Engineer: The target is the toxin CcdB: MQFDVYEYKRTSHYQLFVDVQSNILDTPGFRMAIPLVDASLLSEKVSKELLPIVQLNGTAYRLKTDDVVSVSKSVFGDKVGSLAIYETEIKDAINMLFWGV

The starting minibinder is: PRELLEKYAKKVRDLMERALNMSYKEVMKEIRKIIVEFFEESKQFSRKEQIRLLGELIMYVHDKMENAKNEVIKEFYAQFLKLLVLYDVLMNN

Structure prediction before any mutation:
């Protein structure tokens, strides 16, 4: 579902992804998702508006909004949480990405 | 409703036929324009029809991306697909 966070089934540069696609939009075989990285891996100078900081299961992450990608549904692993409480921040970041800020 | 889809599928093809003669910034600007216009014209239909039309356009663009032979054009279709789904998130949540 939208804003649910999943593990990636394959070895990848990214281990976690948040599904950001609307729940009523059916796209056979894929979902649009934003990867998460540990917040300590990005400089504090990196825009928090474009790459929001979120808390998930006691750990701080940054959403790599600039790396939003279509992900095959077959490689979504276990659900590990939800970022639905960050909907406004995530949508603000998507808006900045869409318009190329 | 099918006439709207055909209109916008044509706009996408027409853009991609000339995209190699355009800068990256110019192509991205046209992609955004097409997407915004599609959503605006779709408002004349019920929410259920808007979702169906969007889904059909997404699958059209996805098919064009998968079948594109030129890697630059393939990437532009991938960008179109990305921005189309992202704009839906902005407009419909």
């Amino acid at each position: 579902m939208q804003f649910d966070v999943y593990e990636y089934k394959r070895t990848s540069h990214y281990q976690l992804f948040v599904d950001v696609q609307s729940n009523i939009l059916d796209t056979p075989g894929f979902r649009m998702a934003i990867p998460l990285v540990d917040a300590s891996l990005l400089s504090e100078k990196v825009s928090k508006e474009l790459l929001p900081i979120v808390q998930l299961n006691g750990t701080a992450y940054r959403l790599k909004t600039d790396d939003v990608v279509s992900v095959s549904k077959s490689v979504f692993g276990d659900k590990v949480g939800s970022l639905a409480i960050y909907e406004t921040e995530i949508k603000d970041a998507i808006n900045m990405l869409f318009w190329g800020v | 409703p099918r006439e709207l889809l055909e209109k916008y599928a044509k706009k996408v093809r027409d853009l991609m036929e000339r995209a190699l003669n355009m800068s990256y910034k110019e192509v991205m600007k046209e992609i955004r324009k097409i997407i915004v216009e599609f959503f605006e014209e779709s408002k004349q239909f019920s929410r259920k029809e808007q979702i169906r039309l969007l889904g059909e356009l997404i699958m059209y663009v996805h098919d064009k991306m998968e079948n594109a032979k030129n890697e630059v054009i393939k990437e532009f279709y991938a960008q179109f697909l990305k921005l189309l789904v992202l704009y839906d998130v902005l407009m419909n949540n």

Analyst: All the structures and binding effects here are computational predictions, not measurements.

Engineer: For the first trial, what do the binder mutations R47K and V89I do to the interaction with the target?

Analyst: Nothing notable; the interaction is predicted to hold, and the starting design remains the parent sequence. In the binder's helix 3, Arg47 only grazes target Ile24, and lysine finds no lasting partner. In helix 4, Val89 rests on target Lys91, while the larger isoleucine also reaches Val20, Gln21 and Ile94. Binder Asp88 meanwhile loses its hydrogen bond to target Ser22.

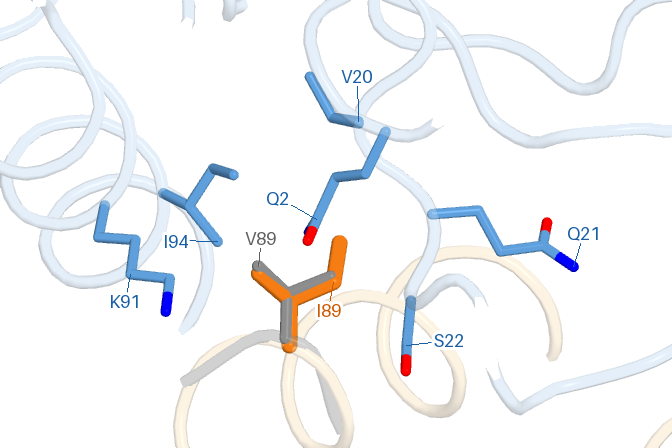
V89I, with the old side chain in gray, the new one in orange, and target residues including Val20, Gln21, Lys91 and Ile94 in blue. Dashes in these pictures mark polar contacts in a single prediction; some don't hold up in repeat predictions, and the text doesn't count them.

Engineer: Is complex formation favoured or disfavoured by L54V with Y87K?

Analyst: Disfavoured, in the prediction, so neither is kept. Leu54 in helix 3 lies against target Leu25, which the shorter valine scarcely reaches. Lysine at 87 in helix 4 still meets target Phe98, but replaces an aromatic ring with a flexible, charged chain. Either change could weaken the hydrophobic packing.

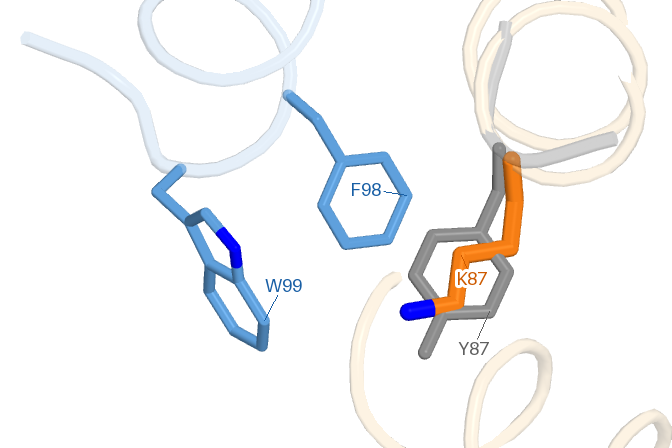
Y87K beside target Phe98 and Trp99.

Engineer: Would L54I with V89G hurt how this binder sticks?

Analyst: Yes, it's predicted to hurt badly, and the parent sequence stays. Binder Leu54 and Val89 normally meet target Leu25 and Lys91, but the variant cannot be placed reliably, so its contacts are unknown. Glycine removes a side chain and tends to destabilise helices, a plausible cause that can't be separated from L54I.

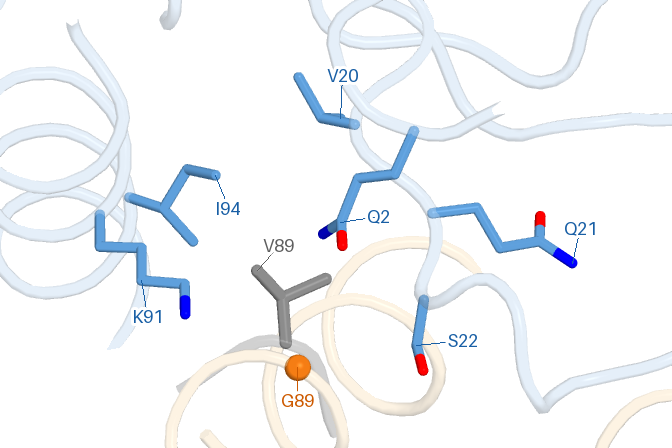
V89G near target Val20, Gln21, Lys91 and Ile94.

Engineer: Say what R32V and Y87L do to the interaction.

Analyst: They loosen the predicted interaction greatly and are dropped. Arg32 in helix 2 hydrogen-bonds to the backbone of target Phe98 and lies against both Phe98 and Trp99, while binder Tyr87 also meets Phe98. Neither replacement keeps a stable contact. The binder shifts, gaining hydrogen bonds to target Ser70 and Ser22 while its Leu90 leaves target Ile94 and Asn95. The new bonds apparently cannot make up for the lost hold on the aromatic pair.

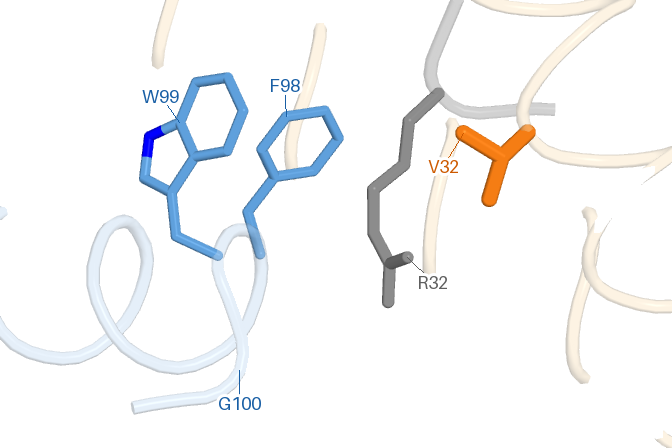
R32V beside target Phe98, Trp99 and Gly100.

Engineer: Does L90I favour or disfavour complex formation?

Analyst: Neither; predicted formation is essentially unaffected, and the parent sequence stands. Leu90 in helix 4 touches target Lys91, Ile94, Asn95 and Phe98. Isoleucine keeps all but Lys91, so a similar hydrophobic side chain seems to serve.

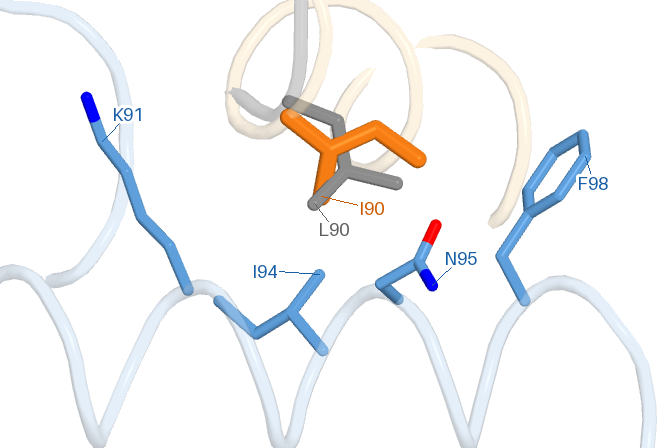
L90I among target Lys91, Ile94, Asn95 and Phe98.

Engineer: Would L83I hurt binding?

Analyst: Yes, the predicted damage is large, so leucine stays. Both side chains meet target Phe98 from helix 4, but with isoleucine, binder Ile35 loses Phe98 and binder Arg32 loses Trp99, although binder Lys82 gains a hydrogen bond to the backbone of target Asp66. Branching next to the backbone may disturb how helices 2 and 4 fit around the target's aromatic rings.

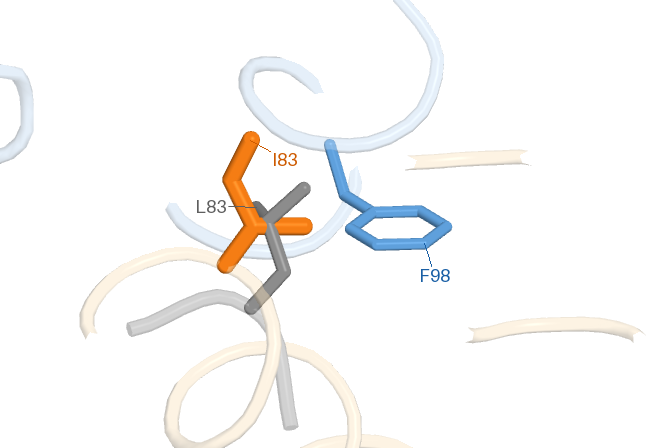
L83I next to target Phe98.

Engineer: What do V85I and L86W do to the interaction?

Analyst: They are predicted to loosen it, and neither is carried forward. Both sit in helix 4. Isoleucine at 85 keeps valine's contacts with target Gln21 and Met32. Leu86 meets target Val68, Ile94 and Leu97, and tryptophan adds Asp66 and Phe98. Despite further gains elsewhere, binder Arg32 loses target Trp99. The bulky ring may crowd the site, though this trial doesn't isolate it.

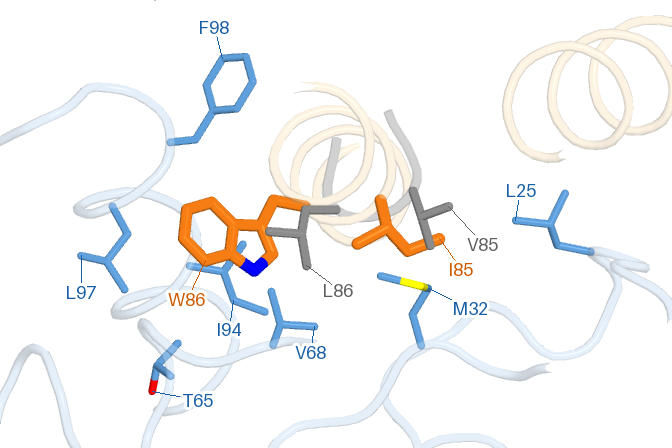
L86W and V85I with target residues including Met32, Val68, Ile94, Leu97 and Phe98.

Engineer: Is the complex favoured or disfavoured by L83I together with V89N?

Analyst: Strongly disfavoured, as computed, so the parent sequence is unchanged. Asparagine at 89 trades target Lys91 for contact with Ser22 and hydrogen bonds to Gln2 and the Val20 backbone. Binder Ile83 still touches target Phe98, but binder Ile35 again loses that ring, and binder Leu86 loses target Val68. Since L83I alone fares very poorly, the asparagine's own effect is unclear.

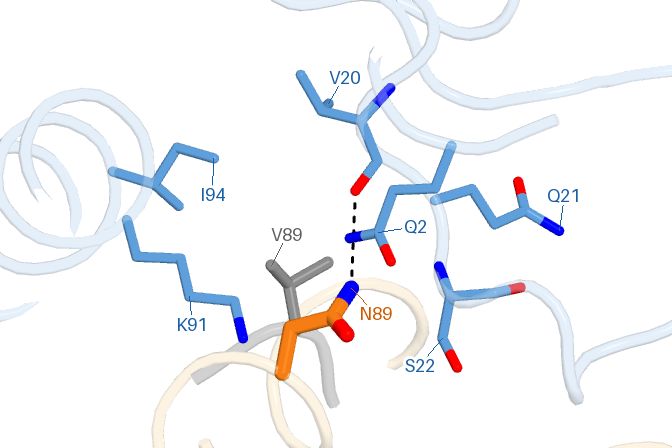
V89N near target Gln2, Val20, Ser22 and Lys91.

Engineer: Would A9M hurt how the binder sticks?

Analyst: No, no real effect is expected, and it isn't kept. Position 9 is in helix 1, where neither alanine nor methionine engages the target.

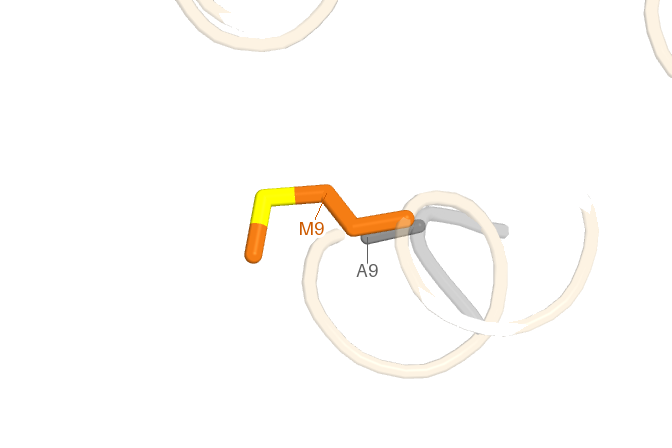
A9M, with no target residue near enough to show.

Engineer: Say what Y77W and M91Q do to the interaction.

Analyst: They tighten the predicted interaction, and both enter the parent sequence. Neither helix 4 position has a lasting target contact before or after, though binder Asn92 gains a hydrogen bond to target Ser22. The benefit may be indirect; the contacts don't show how it arises or which mutation supplies it.

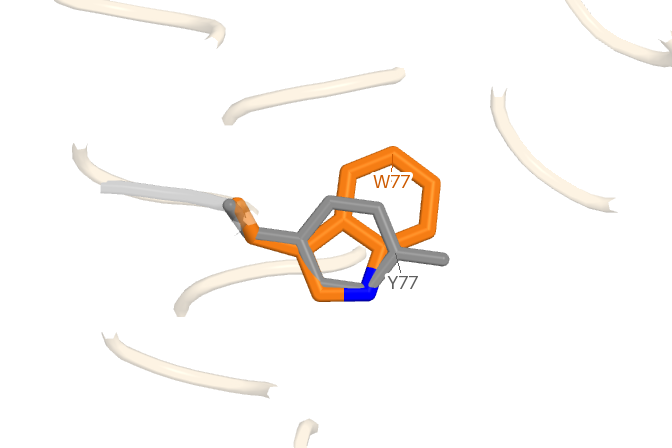
Y77W, with no target residue within drawing range.

Engineer: On that new parent sequence, is complex formation favoured or disfavoured by L86F?

Analyst: Heavily disfavoured in the prediction, so Leu86 remains. Here leucine touches target Val68 and Ile94, and phenylalanine adds Val20, Met32 and Phe98. Yet binder Arg32, Ile35 and Val36 all lose their packing against Phe98. As with tryptophan, a large ring at 86 seems to gain its own contacts at the expense of helix 2.

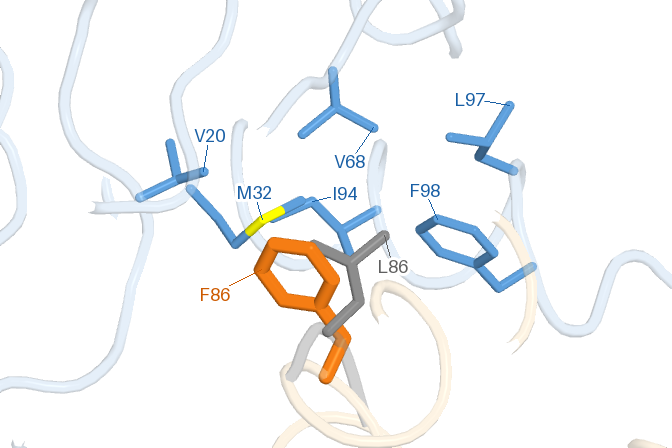
L86F among target Val20, Met32, Val68, Ile94, Leu97 and Phe98.

Engineer: Would G55L hurt binding?

Analyst: No, it's actually predicted to help, and it joins the parent sequence. Gly55 in helix 3 has no persistent target contact, whereas leucine reaches target Thr27, which binder Ile58 gives up. Leucine probably fills unused space, and it may also steady the helix better than glycine does.

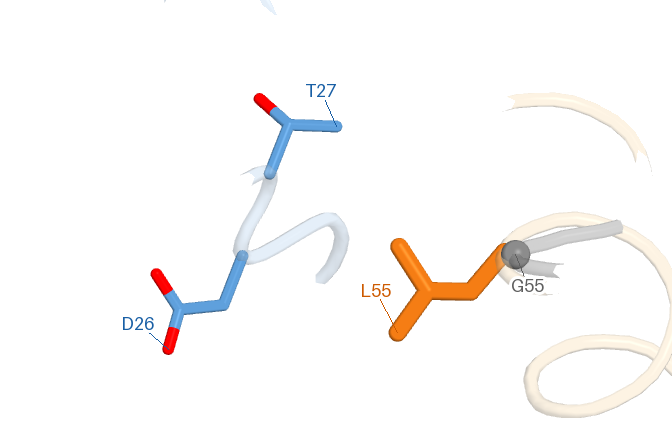
G55L beside target Asp26 and Thr27.

Engineer: What do D88E and L90V do to the interaction?

Analyst: Nothing notable; the modelled interaction holds, and neither is adopted. Glutamate at 88 in helix 4 preserves aspartate's charge, its hydrogen bond to target Ser22 and its contact with Leu25. Valine at 90 meets target Lys91, Ile94 and Asn95, as leucine does in this parent sequence. Binder Leu86 picks up target Met32 without evident benefit.

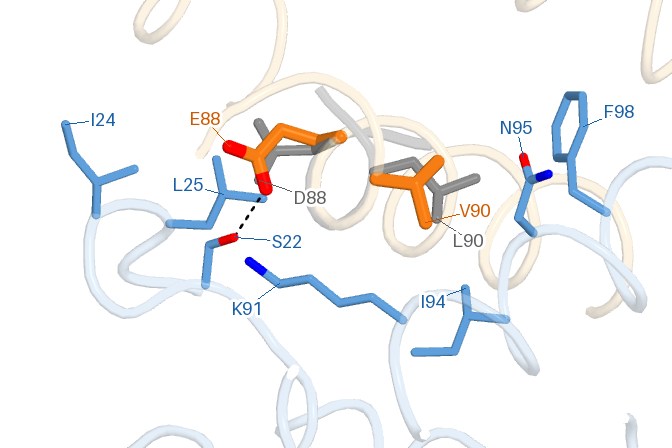
L90V and D88E with target residues including Ser22, Leu25, Lys91, Ile94 and Asn95.

Engineer: Do L55I and L83F favour or disfavour the complex?

Analyst: Neither; computed formation is about the same, so the parent sequence keeps both leucines. Position 55 switches from target Thr27 to Leu25. Phenylalanine at 83 retains target Phe98 and adds Leu97. Elsewhere, binder Met59 gains target Phe30 and binder Val36 loses target Trp99. Set beside L83I, this suggests that shape matters more than size at 83, since leucine and phenylalanine both branch further from the backbone.

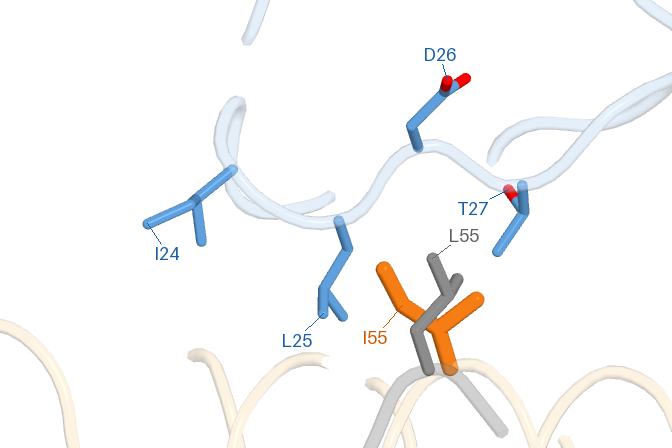
L55I alongside target Ile24, Leu25, Asp26 and Thr27.

Engineer: Would L54G with K82R hurt how the binder sticks?

Analyst: Yes, it's predicted to hurt severely, and both are discarded. Binder Leu54 covers target Leu25, while Lys82 in helix 4 lies against target Met32 and Val68 and hydrogen-bonds to the Val68 backbone. The variant has no dependable placement from which to read new contacts. Losing the leucine side chain is a likely cost, but arginine may contribute too.

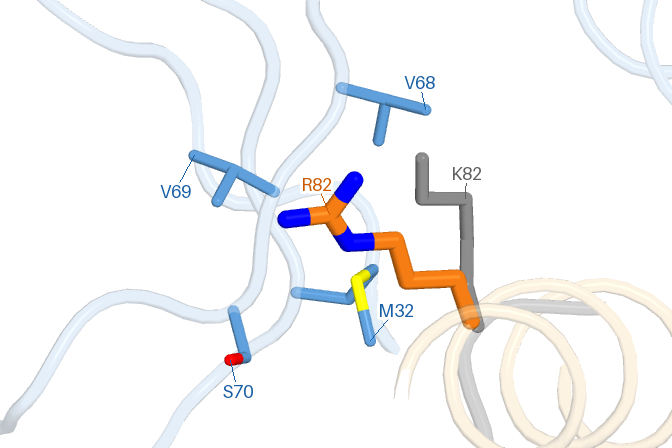
K82R, overlaid on the earlier design's pose, near target Met32, Val68, Val69 and Ser70.

Engineer: Say what E71P does to the interaction.

Analyst: Very little; it is expected to hold, and the parent sequence stays as it is. Neither residue at 71 engages the target. Proline often breaks helices, but this position comes early in helix 4, where it may be easier to accommodate.

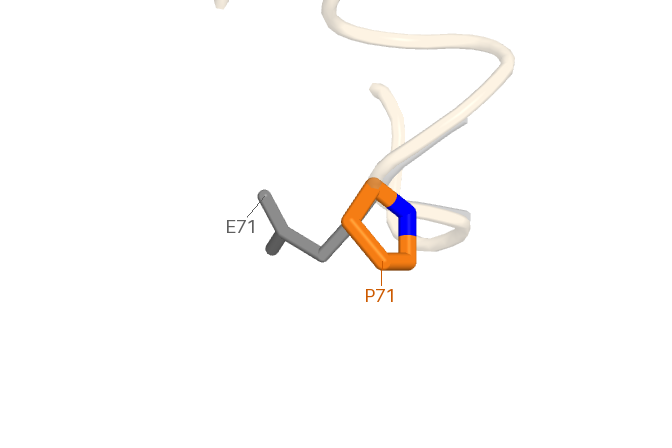
E71P, with no target residue close enough to appear.

Engineer: Is complex formation favoured or disfavoured by I58A and V72A?

Analyst: Favoured, by prediction, and both are carried forward. Ile58 in helix 3 rests on target Leu25, whereas alanine only brushes Thr27. Position 72 in helix 4 has no regular target contact either way. Binder Val36 also loses target Phe98 and Trp99, and binder Asp88 loses its hydrogen bond to target Ser22. These losses don't explain the improvement, and neither mutation can be credited alone.

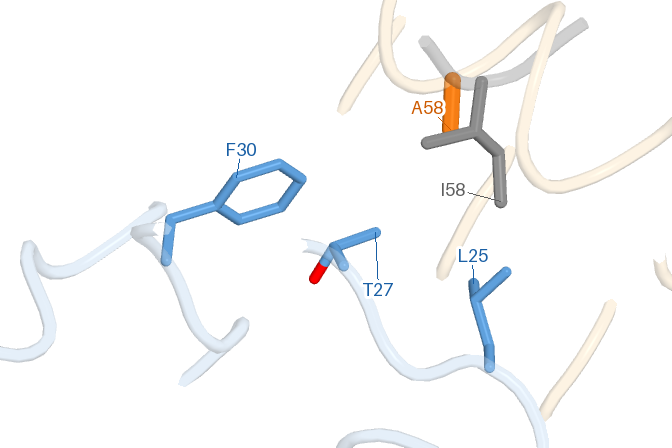
I58A near target Leu25, Thr27 and Phe30.

Engineer: Which design comes out best overall?

Analyst: The one carrying G55L, I58A, V72A, Y77W and M91Q. It is predicted to be far better than the start, with a confidently modelled interface. Its sequence is: PRELLEKYAKKVRDLMERALNMSYKEVMKEIRKIIVEFFEESKQFSRKEQIRLLLELAMYVHDKMENAKNEAIKEFWAQFLKLLVLYDVLQNN

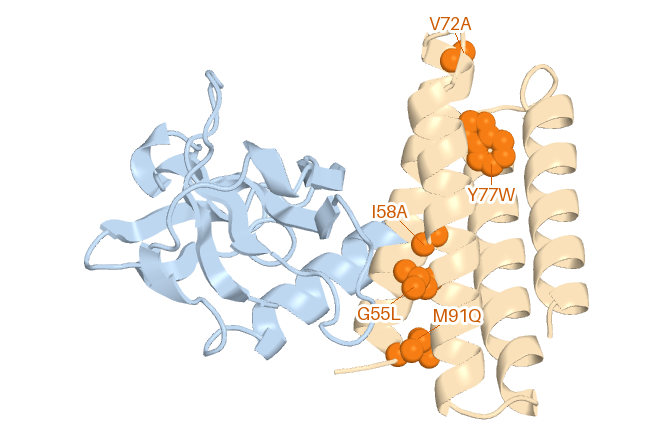
The whole final complex, with the target in pale blue, the binder in pale orange and side chains that differ from the start as orange spheres.

Engineer: What does this target want from a binder?

Analyst: The predictions favour a mostly hydrophobic face fitted closely around target Phe98. Binder Arg32 hydrogen-bonds to that residue's backbone and lies against it and Trp99, while binder Ile35, Leu83, Tyr87 and Leu90 surround the ring. Leucine is the best residue tried at 86, facing target Val68 and Ile94. Position 90 appears more forgiving, accepting isoleucine or valine.

Along target Ile24 to Phe30, they favour nonpolar side chains from helix 3, namely Ile51, Leu54, Met59 and a leucine or perhaps isoleucine at 55, with His62 also against target Phe30. From helix 4, Leu81 and Val85 cover target Met32, Lys82 meets target Val68, and valine or isoleucine at 89 meets target Lys91. The hydrogen bond from binder Asp88 looks dispensable.

The predictions argue against isoleucine at 83 and aromatic rings at 86. With less certainty, because those mutations come in pairs, they also argue against replacing Arg32, Leu54 or Tyr87, or putting glycine at 89. Extra contacts alone are a poor guide: the favoured designs all keep binder Arg32 and Ile35 seated on target Phe98.